Q: What chemical problem does this site on the VapC45 PIN like domain-containing protein from Thermus pose?

A: It mixes charged side chains, exposed backbone and hydrophobic patches, many on loops. A binder must cover the greasy surfaces while giving partners to the polar groups it takes away from water. All structures and binding effects here are computed, not measured.

Q: The target sequence is: MSPVFFCDRNLGKGFGQKLRELGLAVELHDDHFAPDVSDEDLLRVVASRGWVVLTLDKRMRYRQEEKAAILRYRAGVILFPFPKNPQKGWLLVLASEFYQAQPQVQDFLQKTPPPFVARLRVDQSKSGRKRYRMEAIPLR

The starting minibinder is: MSYKERVARRLARRIRNRRERRAVFRAINQAAGWDDDEFVGSVEYAVSDIEDPELRREFKRELY

A model of the two together, with the target as the first chain:
Amino acid sequence: MSPVFFCDRNLGKGFGQKLRELGLAVELHDDHFAPDVSDEDLLRVVASRGWVVLTLDKRMRYRQEEKAAILRYRAGVILFPFPKNPQKGWLLVLASEFYQAQPQVQDFLQKTPPPFVARLRVDQSKSGRKRYRMEAIPLR
Amino acid sequence: MSYKERVARRLARRIRNRRERRAVFRAINQAAGWDDDEFVGSVEYAVSDIEDPELRREFKRELY
Repeated sequence: MSPVFFCDRNLGKGFGQKLRELGLAVELHDDHFAPDVSDEDLLRVVASRGWVVLTLDKRMRYRQEEKAAILRYRAGVILFPFPKNPQKGWLLVLASEFYQAQPQVQDFLQKTPPPFVARLRVDQSKSGRKRYRMEAIPLR
Repeated sequence: MSYKERVARRLARRIRNRRERRAVFRAINQAAGWDDDEFVGSVEYAVSDIEDPELRREFKRELY
């Protein structure tokens, strides 16, 4: 019983392809939707299929409208923080981090049915070891 | 210069707010020469903060 992750278009094709190569069940935006699909129509369809949306975190100004749609369609969304100082290859780094975080992601998904929004957090220890956690974001 | 970079610069010139325009050009310049996916991701993040909703929609439509 493994979740299916839907990669939003803002992650590009390489992100989802990397995750597939690593063995995750992944669906890509362009295989299912035209470029101009509305966020609401996209969310409605993806949520109806039980897929967990992967997308980049959005700025604060329009997050509330997105929360309303997530609640309405009972969607599950995982947000990746945009890196503060992005380097070439940053999307593939995010893909690698998401793969490494699968124990924490799976634990979160097992305990938290849709609707949800959660942010993947990456913390580095003093030794440089990365630690991953899922931070649920209030929908209400 | 890539096609997506050319489009992004053209649309960025239409941003009226000086602070917003500078932030978008900074993102474009930083990501110049990167893979298209990484370029678009970086630029769209900066664009998501501009006030003009029509221009935000045009960036989304033209860059993907």

How are its variants compared?

A: Each trial mutates the reference, the best binder so far. Mutations carry forward only when a variant replaces it.

Q: Is D37E+Y45F enhancing, neutral or detrimental for affinity?

A: Detrimental, by prediction. Binder Asp37 rests on target Gly12 and hydrogen bonds to the backbone of Lys13 and Gly14, while binder Tyr45 meets target Arg59 and Phe82. The variant cannot be placed reliably, and neither mutation can be blamed alone.

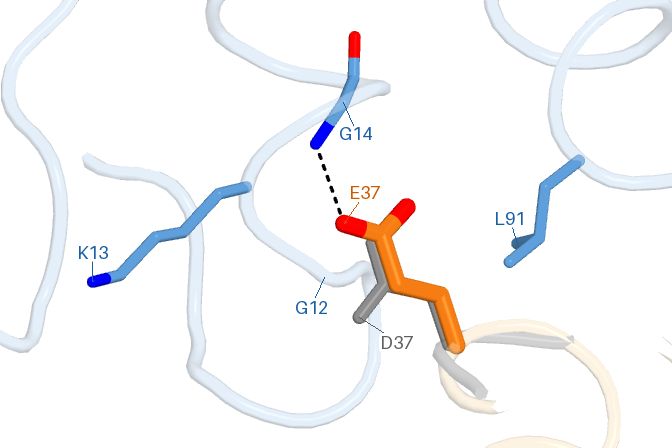
D37E, with the old side chain gray, the new one orange, and target Gly12, Lys13, Gly14 and Leu91 blue. Dashes in these pictures mark polar contacts in a single prediction; the discussion ignores those that don't recur across predictions.

Q: Does E38D weaken or strengthen the binder's grip?

A: It greatly strengthens the predicted grip and becomes the reference. Glu38, on the binder's third helix, hydrogen bonds to the backbone of target Gly89 and Trp90. Asp38 instead reaches the backbone of Gly89 and Leu91, while its own backbone bonds to Trp90. The shorter acid probably fits better where this target loop enters a helix, although binder Asp49 loses a backbone bond to target Arg61.

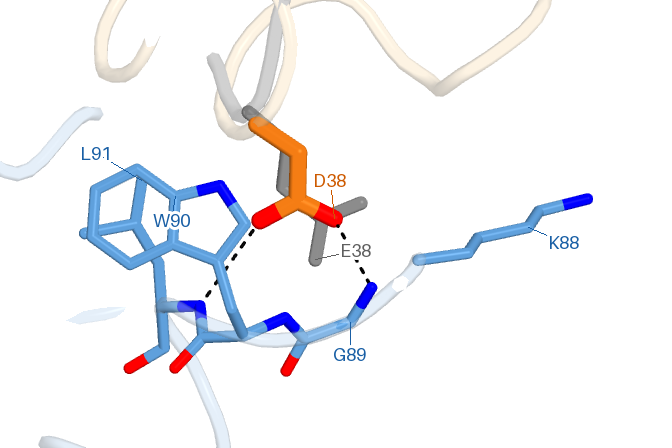
E38D beside target Lys88, Gly89, Trp90 and Leu91.

Q: Does D38E+K60E+Y64R bind more tightly than the reference?

A: No, predicted binding is weaker. Binder Glu38 still bonds to target backbone, but Glu60 gives up the salt bridge that Lys60 makes with target Asp39. At the binder's end, Tyr64 lies against target Arg9 and Asn10, whereas Arg64 brings a like charge near Arg9. All three mutations could contribute.

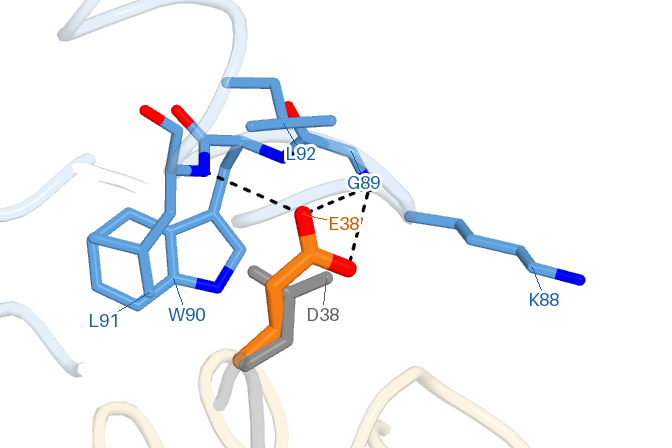
D38E with target residues Lys88 through Leu92.

Q: How would you classify Y45E+S48V+R56N?

A: As strongly detrimental to modelled affinity. Binder Glu45 keeps the tyrosine's contacts with target Lys58 and Phe82 and adds a salt bridge to Arg59. Binder position 48 leaves target Lys58, and Asn56 removes a like-charge approach to target Arg63. The charges look favorable, so the contacts do not readily explain the loss.

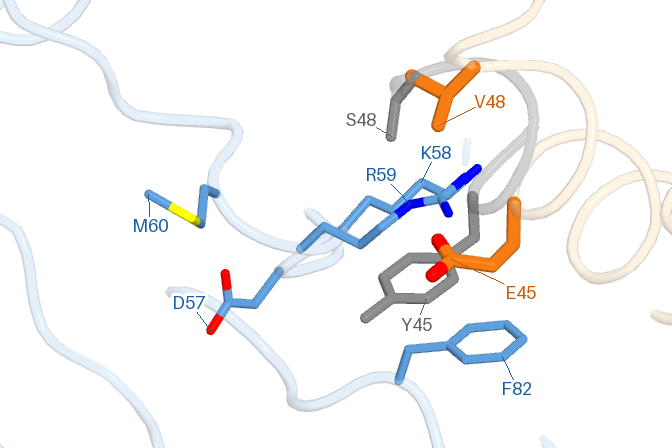
Y45E+S48V near target Lys58, Arg59 and Phe82.

Q: What does D38E+D49E+Y64R do to the grip?

A: It weakens the computed grip sharply. Binder Glu49 still touches target Arg59 but lacks the aspartate's salt bridge, and binder Arg64 only grazes target Arg9, where tyrosine packs. The variant also restores binder Glu38, already less favored on its own.

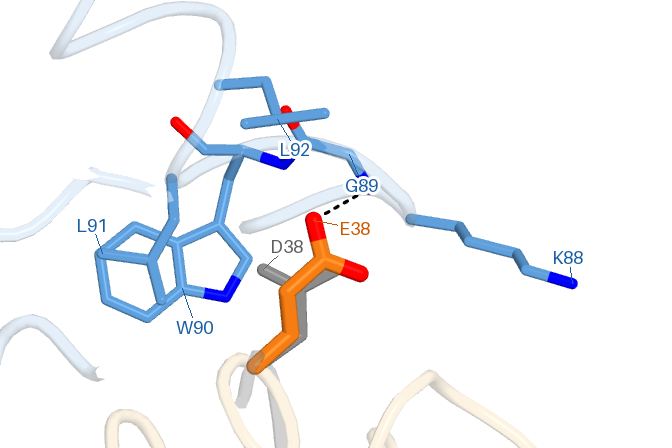
D38E alongside target Gly89, Trp90 and Leu91.

Q: Is D37N+E44F a tighter binder?

A: No, it is expected to bind far more weakly, and no dependable arrangement emerges. Binder Glu44 only brushes target Asn10, whereas binder Asp37 bonds to backbone at the start of a target helix. Such sites often favor a negative charge, which asparagine lacks, but the added phenylalanine may also interfere.

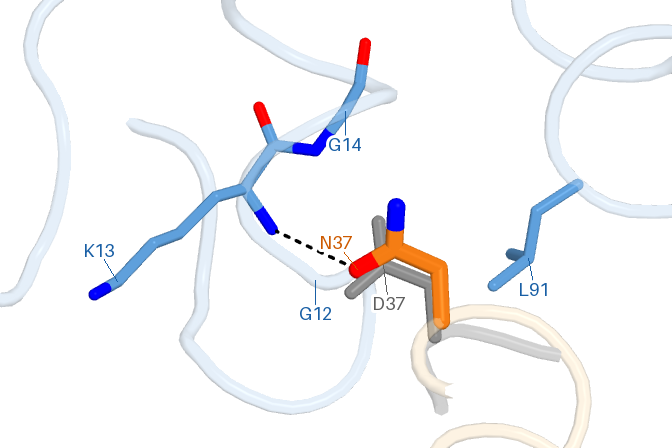
D37N beside target Gly12, Lys13 and Gly14.

Q: Is D38A+S42T enhancing, neutral or detrimental?

A: Detrimental to predicted affinity. Binder Thr42 preserves the serine's hydrogen bond to target Trp90. Binder Ala38 keeps its backbone bond to Trp90 but has no carboxylate for target Gly89 and Leu91, a plausible cost.

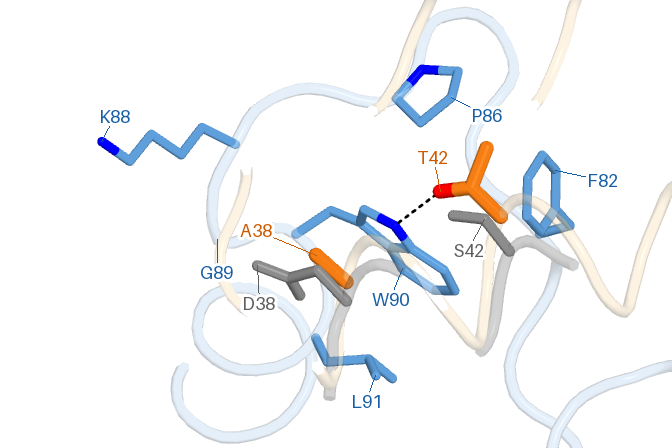
D38A+S42T among target Phe82, Pro86, Gly89, Trp90 and Leu91.

Q: Does E44T loosen or tighten the hold?

A: It loosens the modelled hold. On the binder's third helix, Thr44 settles against target Asn10, which glutamate hardly reaches. However, binder Tyr64 loses Asn10, and binder Gln30 loses its hydrogen bond to target Asn85. The new contact may come at the expense of better ones.

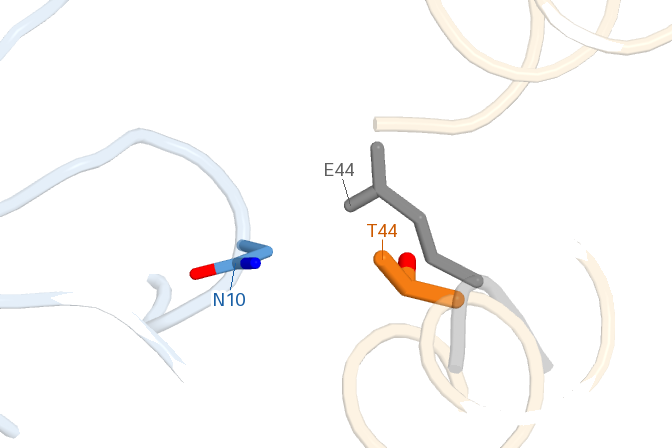
E44T next to target Asn10.

Q: Does W34F+D35N+S42V bind more tightly than the reference?

A: Yes, predicted binding is tighter, and all three mutations carry forward. In the binder's loop, Phe34 covers target Pro86, Gln87, Lys88 and Trp90 as tryptophan does, while position 35 has no lasting contact either way. Binder Val42 trades the serine's hydrogen bond to target Trp90 for packing against Phe82, Pro86 and Trp90. A nonpolar side chain plausibly suits that patch, though its effect is not isolated.

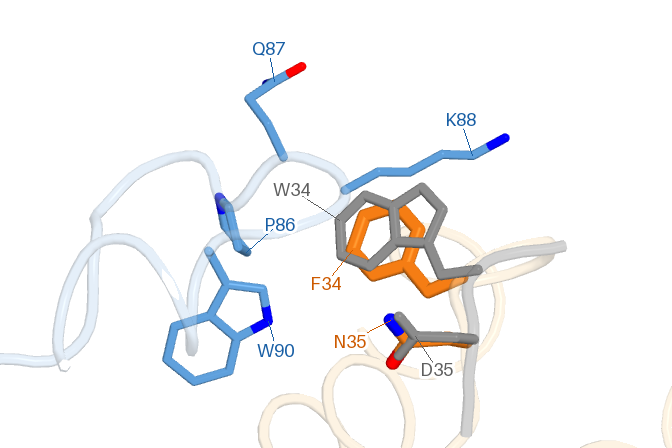
W34F+D35N by target Pro86, Gln87, Lys88 and Trp90.

Q: Which way does F34L+D38S shift affinity?

A: Far downward in the prediction, with no trustworthy placement. It removes both the binder's ring against the target's Pro86 loop and its carboxylate at target Gly89 and Leu91. Leucine and serine may be too small to stand in together.

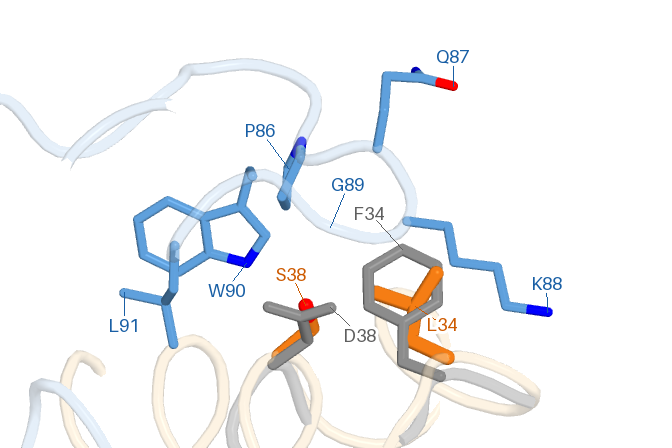
F34L+D38S with target residues Pro86 through Leu91.

Q: Does F34R alone weaken or strengthen the grip?

A: It greatly weakens the expected grip. Binder Arg34 replaces the ring's broad packing with a hydrogen bond to the backbone of target Pro86. Binder Asp38 also loses contacts with target Gly89, Trp90 and Leu91, suggesting that packing at position 34 helps seat the acid.

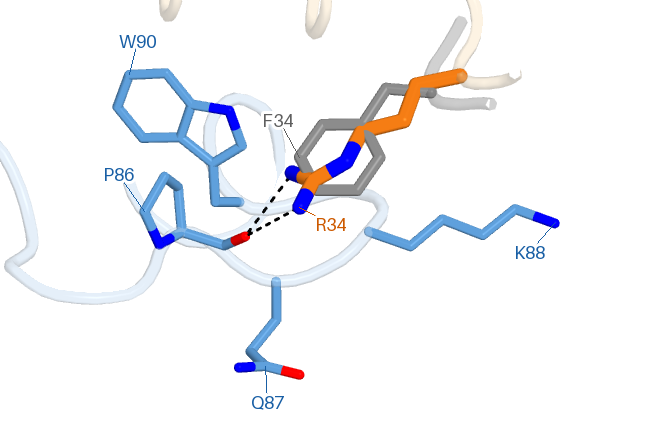
F34R facing target Pro86, Gln87, Lys88 and Trp90.

Q: Is binding tighter with D37T+Y45R?

A: No, it is computed to be much weaker. Binder Thr37 touches target Leu91 but loses the aspartate's bonds to the backbone of Lys13 and Gly14. Binder Arg45 keeps the tyrosine's contact with target Phe82 but not Asp57. Both lost hydrogen bonds and added positive charge near a basic surface could matter.

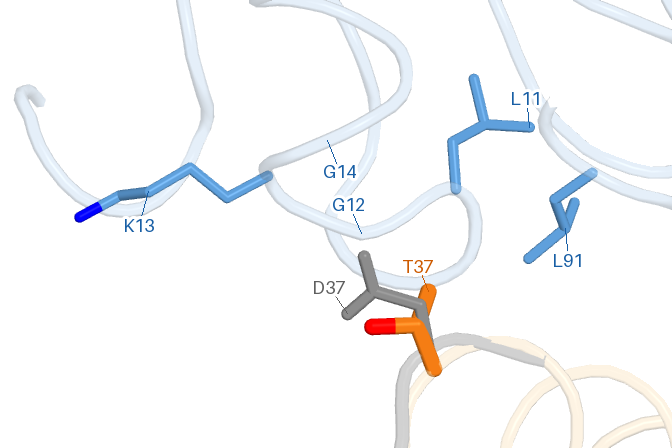
D37T near target Gly12, Lys13, Gly14 and Leu91.

Q: How does F34A+D38V+S48R classify?

A: As severely detrimental by prediction, without a reliable bound structure. The binder loses its Phe34 ring and Asp38 carboxylate, and gains a positive charge where Ser48 meets target Lys58. These possible costs cannot be separated.

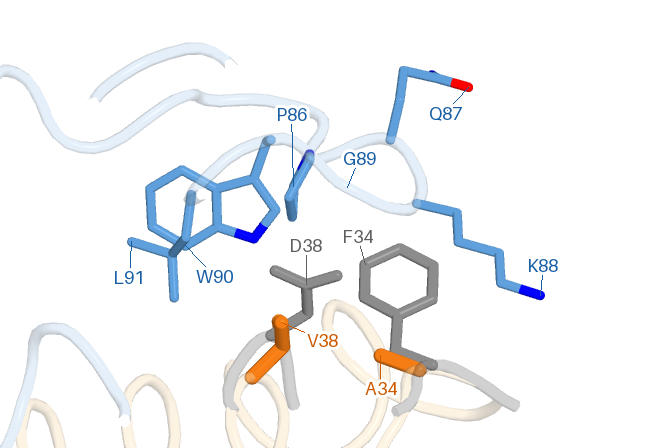
F34A+D38V beside target residues Pro86 through Leu91.

Q: Does E44L+Y64S weaken or strengthen the hold?

A: It strengthens the predicted hold and becomes the reference. Binder Leu44 leans on target Arg9, where Glu44 has no steady partner. Binder Ser64 meets target Pro35 instead of the tyrosine's Arg9 and Asn10. Binder Tyr45 also gains packing with target Leu56 and a bond to the backbone of Asp57. Leucine may take over at Arg9 while the helix resettles, but the credit belongs to the pair.

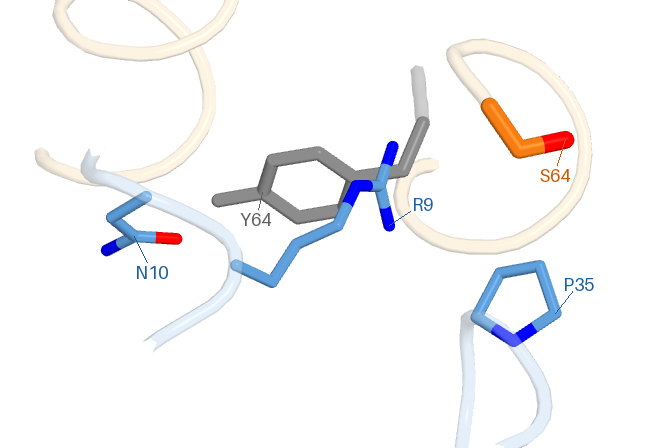
Y64S with target Arg9, Asn10 and Pro35.

Q: Does D38W+V42Y+D49W bind more tightly?

A: No, modelled binding is far weaker, and its geometry is uncertain. Large rings replace the binder's backbone-binding Asp38, its compact Val42 against target Phe82, Pro86 and Trp90, and its Asp49 paired with target Arg59. Crowding and lost polar bonds are both plausible causes.

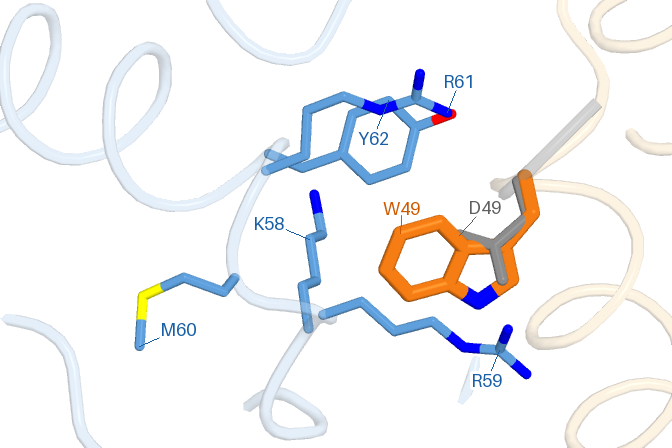
D49W, overlaid on the reference's pose, near target Lys58 through Tyr62.

Q: Is D38L enhancing, neutral or detrimental?

A: Strongly detrimental in the prediction, leaving no convincing placement. Leucine branches like binder Asp38, but its side chain cannot accept hydrogen bonds from target Gly89 and Leu91. This single mutation suggests that the position needs polar chemistry as well as shape.

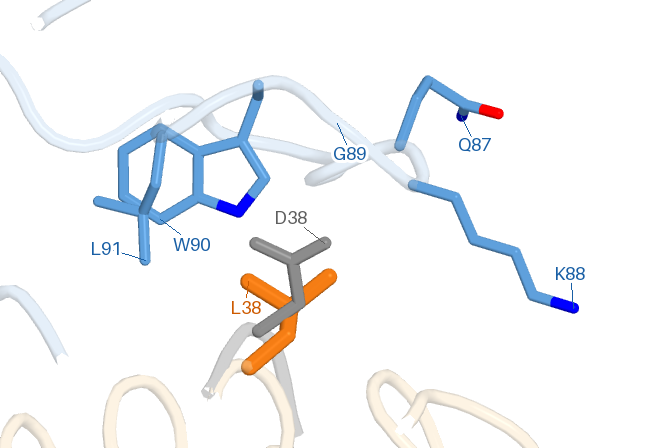
D38L beside target residues Gln87 through Leu91.

Q: How does F34W+D37E+S64R affect the grip?

A: It weakens the computed grip greatly. Binder Trp34 and Glu37 keep their predecessors' partners, while Arg64 leaves target Pro35 to bond with Arg9 and Asn10. Elsewhere, binder Lys60 and Arg61 lose packing against target Asp36, and binder Ser48 loses its backbone bond to target Tyr62. Those losses may matter, since the mutated residues' own contacts explain little.

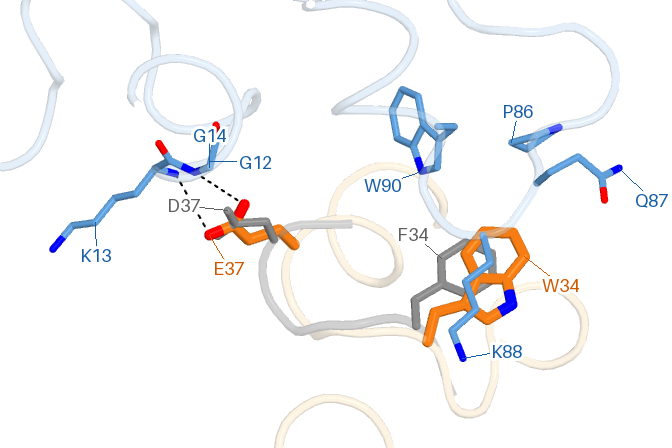
F34W+D37E with target Gly12 through Gly14, Pro86 through Lys88, and Trp90.

Q: Is G33E+D49T+R57F tighter than the reference?

A: No, predicted binding is weaker. Binder positions 33 and 57 only skim the target before and after. Binder Thr49 lies against target Arg59 and Met60 without the aspartate's salt bridge, and binder Tyr45 loses its bond to the backbone of target Asp57. The new packing apparently does not compensate.

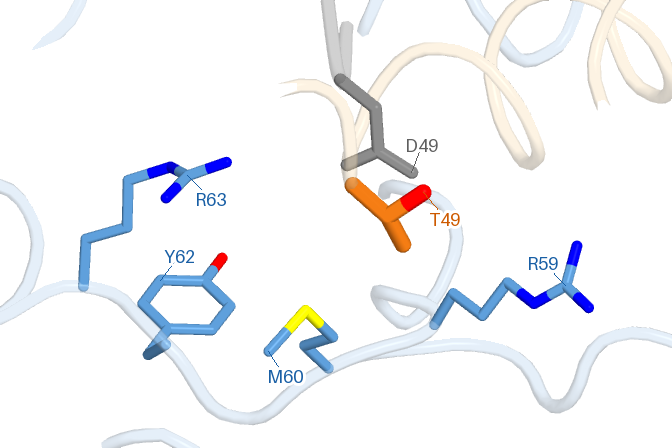
D49T near target Arg59, Met60, Tyr62 and Arg63.

Q: How would you classify N29D+F34M+R57A?

A: As neutral for predicted affinity, so the reference stays. Binder position 29 has no steady contact, and position 57 still just brushes target Asp36. Binder Met34 retains packing with target Pro86, Gln87 and Lys88 but not Trp90, suggesting that a long nonpolar chain can substitute for the ring.

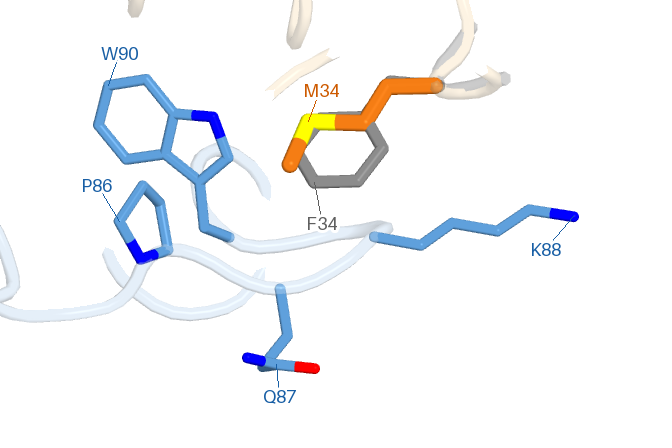
F34M against target Pro86, Gln87, Lys88 and Trp90.

Q: Which design ranks best overall?

A: The one carrying W34F+D35N+E38D+S42V+E44L+Y64S. It is predicted to bind far better than the start, with a confidently modelled interface. Its sequence is: MSYKERVARRLARRIRNRRERRAVFRAINQAAGFNDDDFVGVVLYAVSDIEDPELRREFKRELS

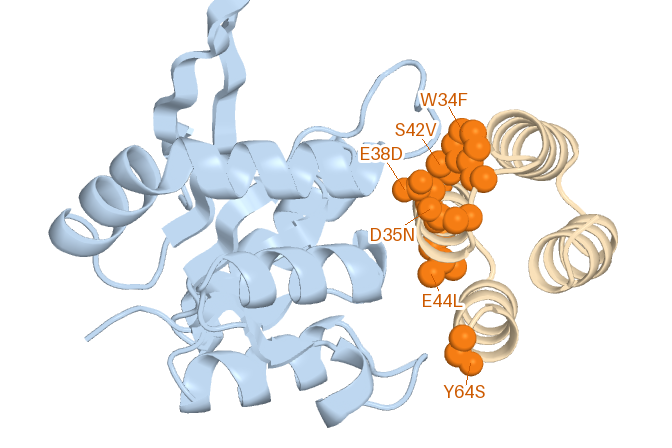
The whole final complex, with the target pale blue, the binder pale orange, and side chains that differ from the start as orange spheres.

Q: What does this target want from a binder?

A: The predictions favor two short acids facing target backbone: binder Asp37 at target Lys13 and Gly14, and binder Asp38 at target Gly89 and Leu91. The evidence is firmest for Asp38, which far outranks both glutamate and leucine in single mutations. Beside these acids, they favor nonpolar packing, with binder Phe34, or perhaps methionine, over the target's Pro86 loop, and binder Val42 against target Phe82, Pro86 and Trp90.

Further along, the favored binder sets Leu44 on target Arg9 in combination with a small Ser64, Tyr45 on target Leu56 and Phe82, and Asp49 in a salt bridge with target Arg59. These preferences, like those at binder positions 37 and 42, rest on combined mutations. The predictions argue against arginine at binder position 34, and variants that lengthen or neutralize any of the three aspartates, or end in arginine, consistently rank lower.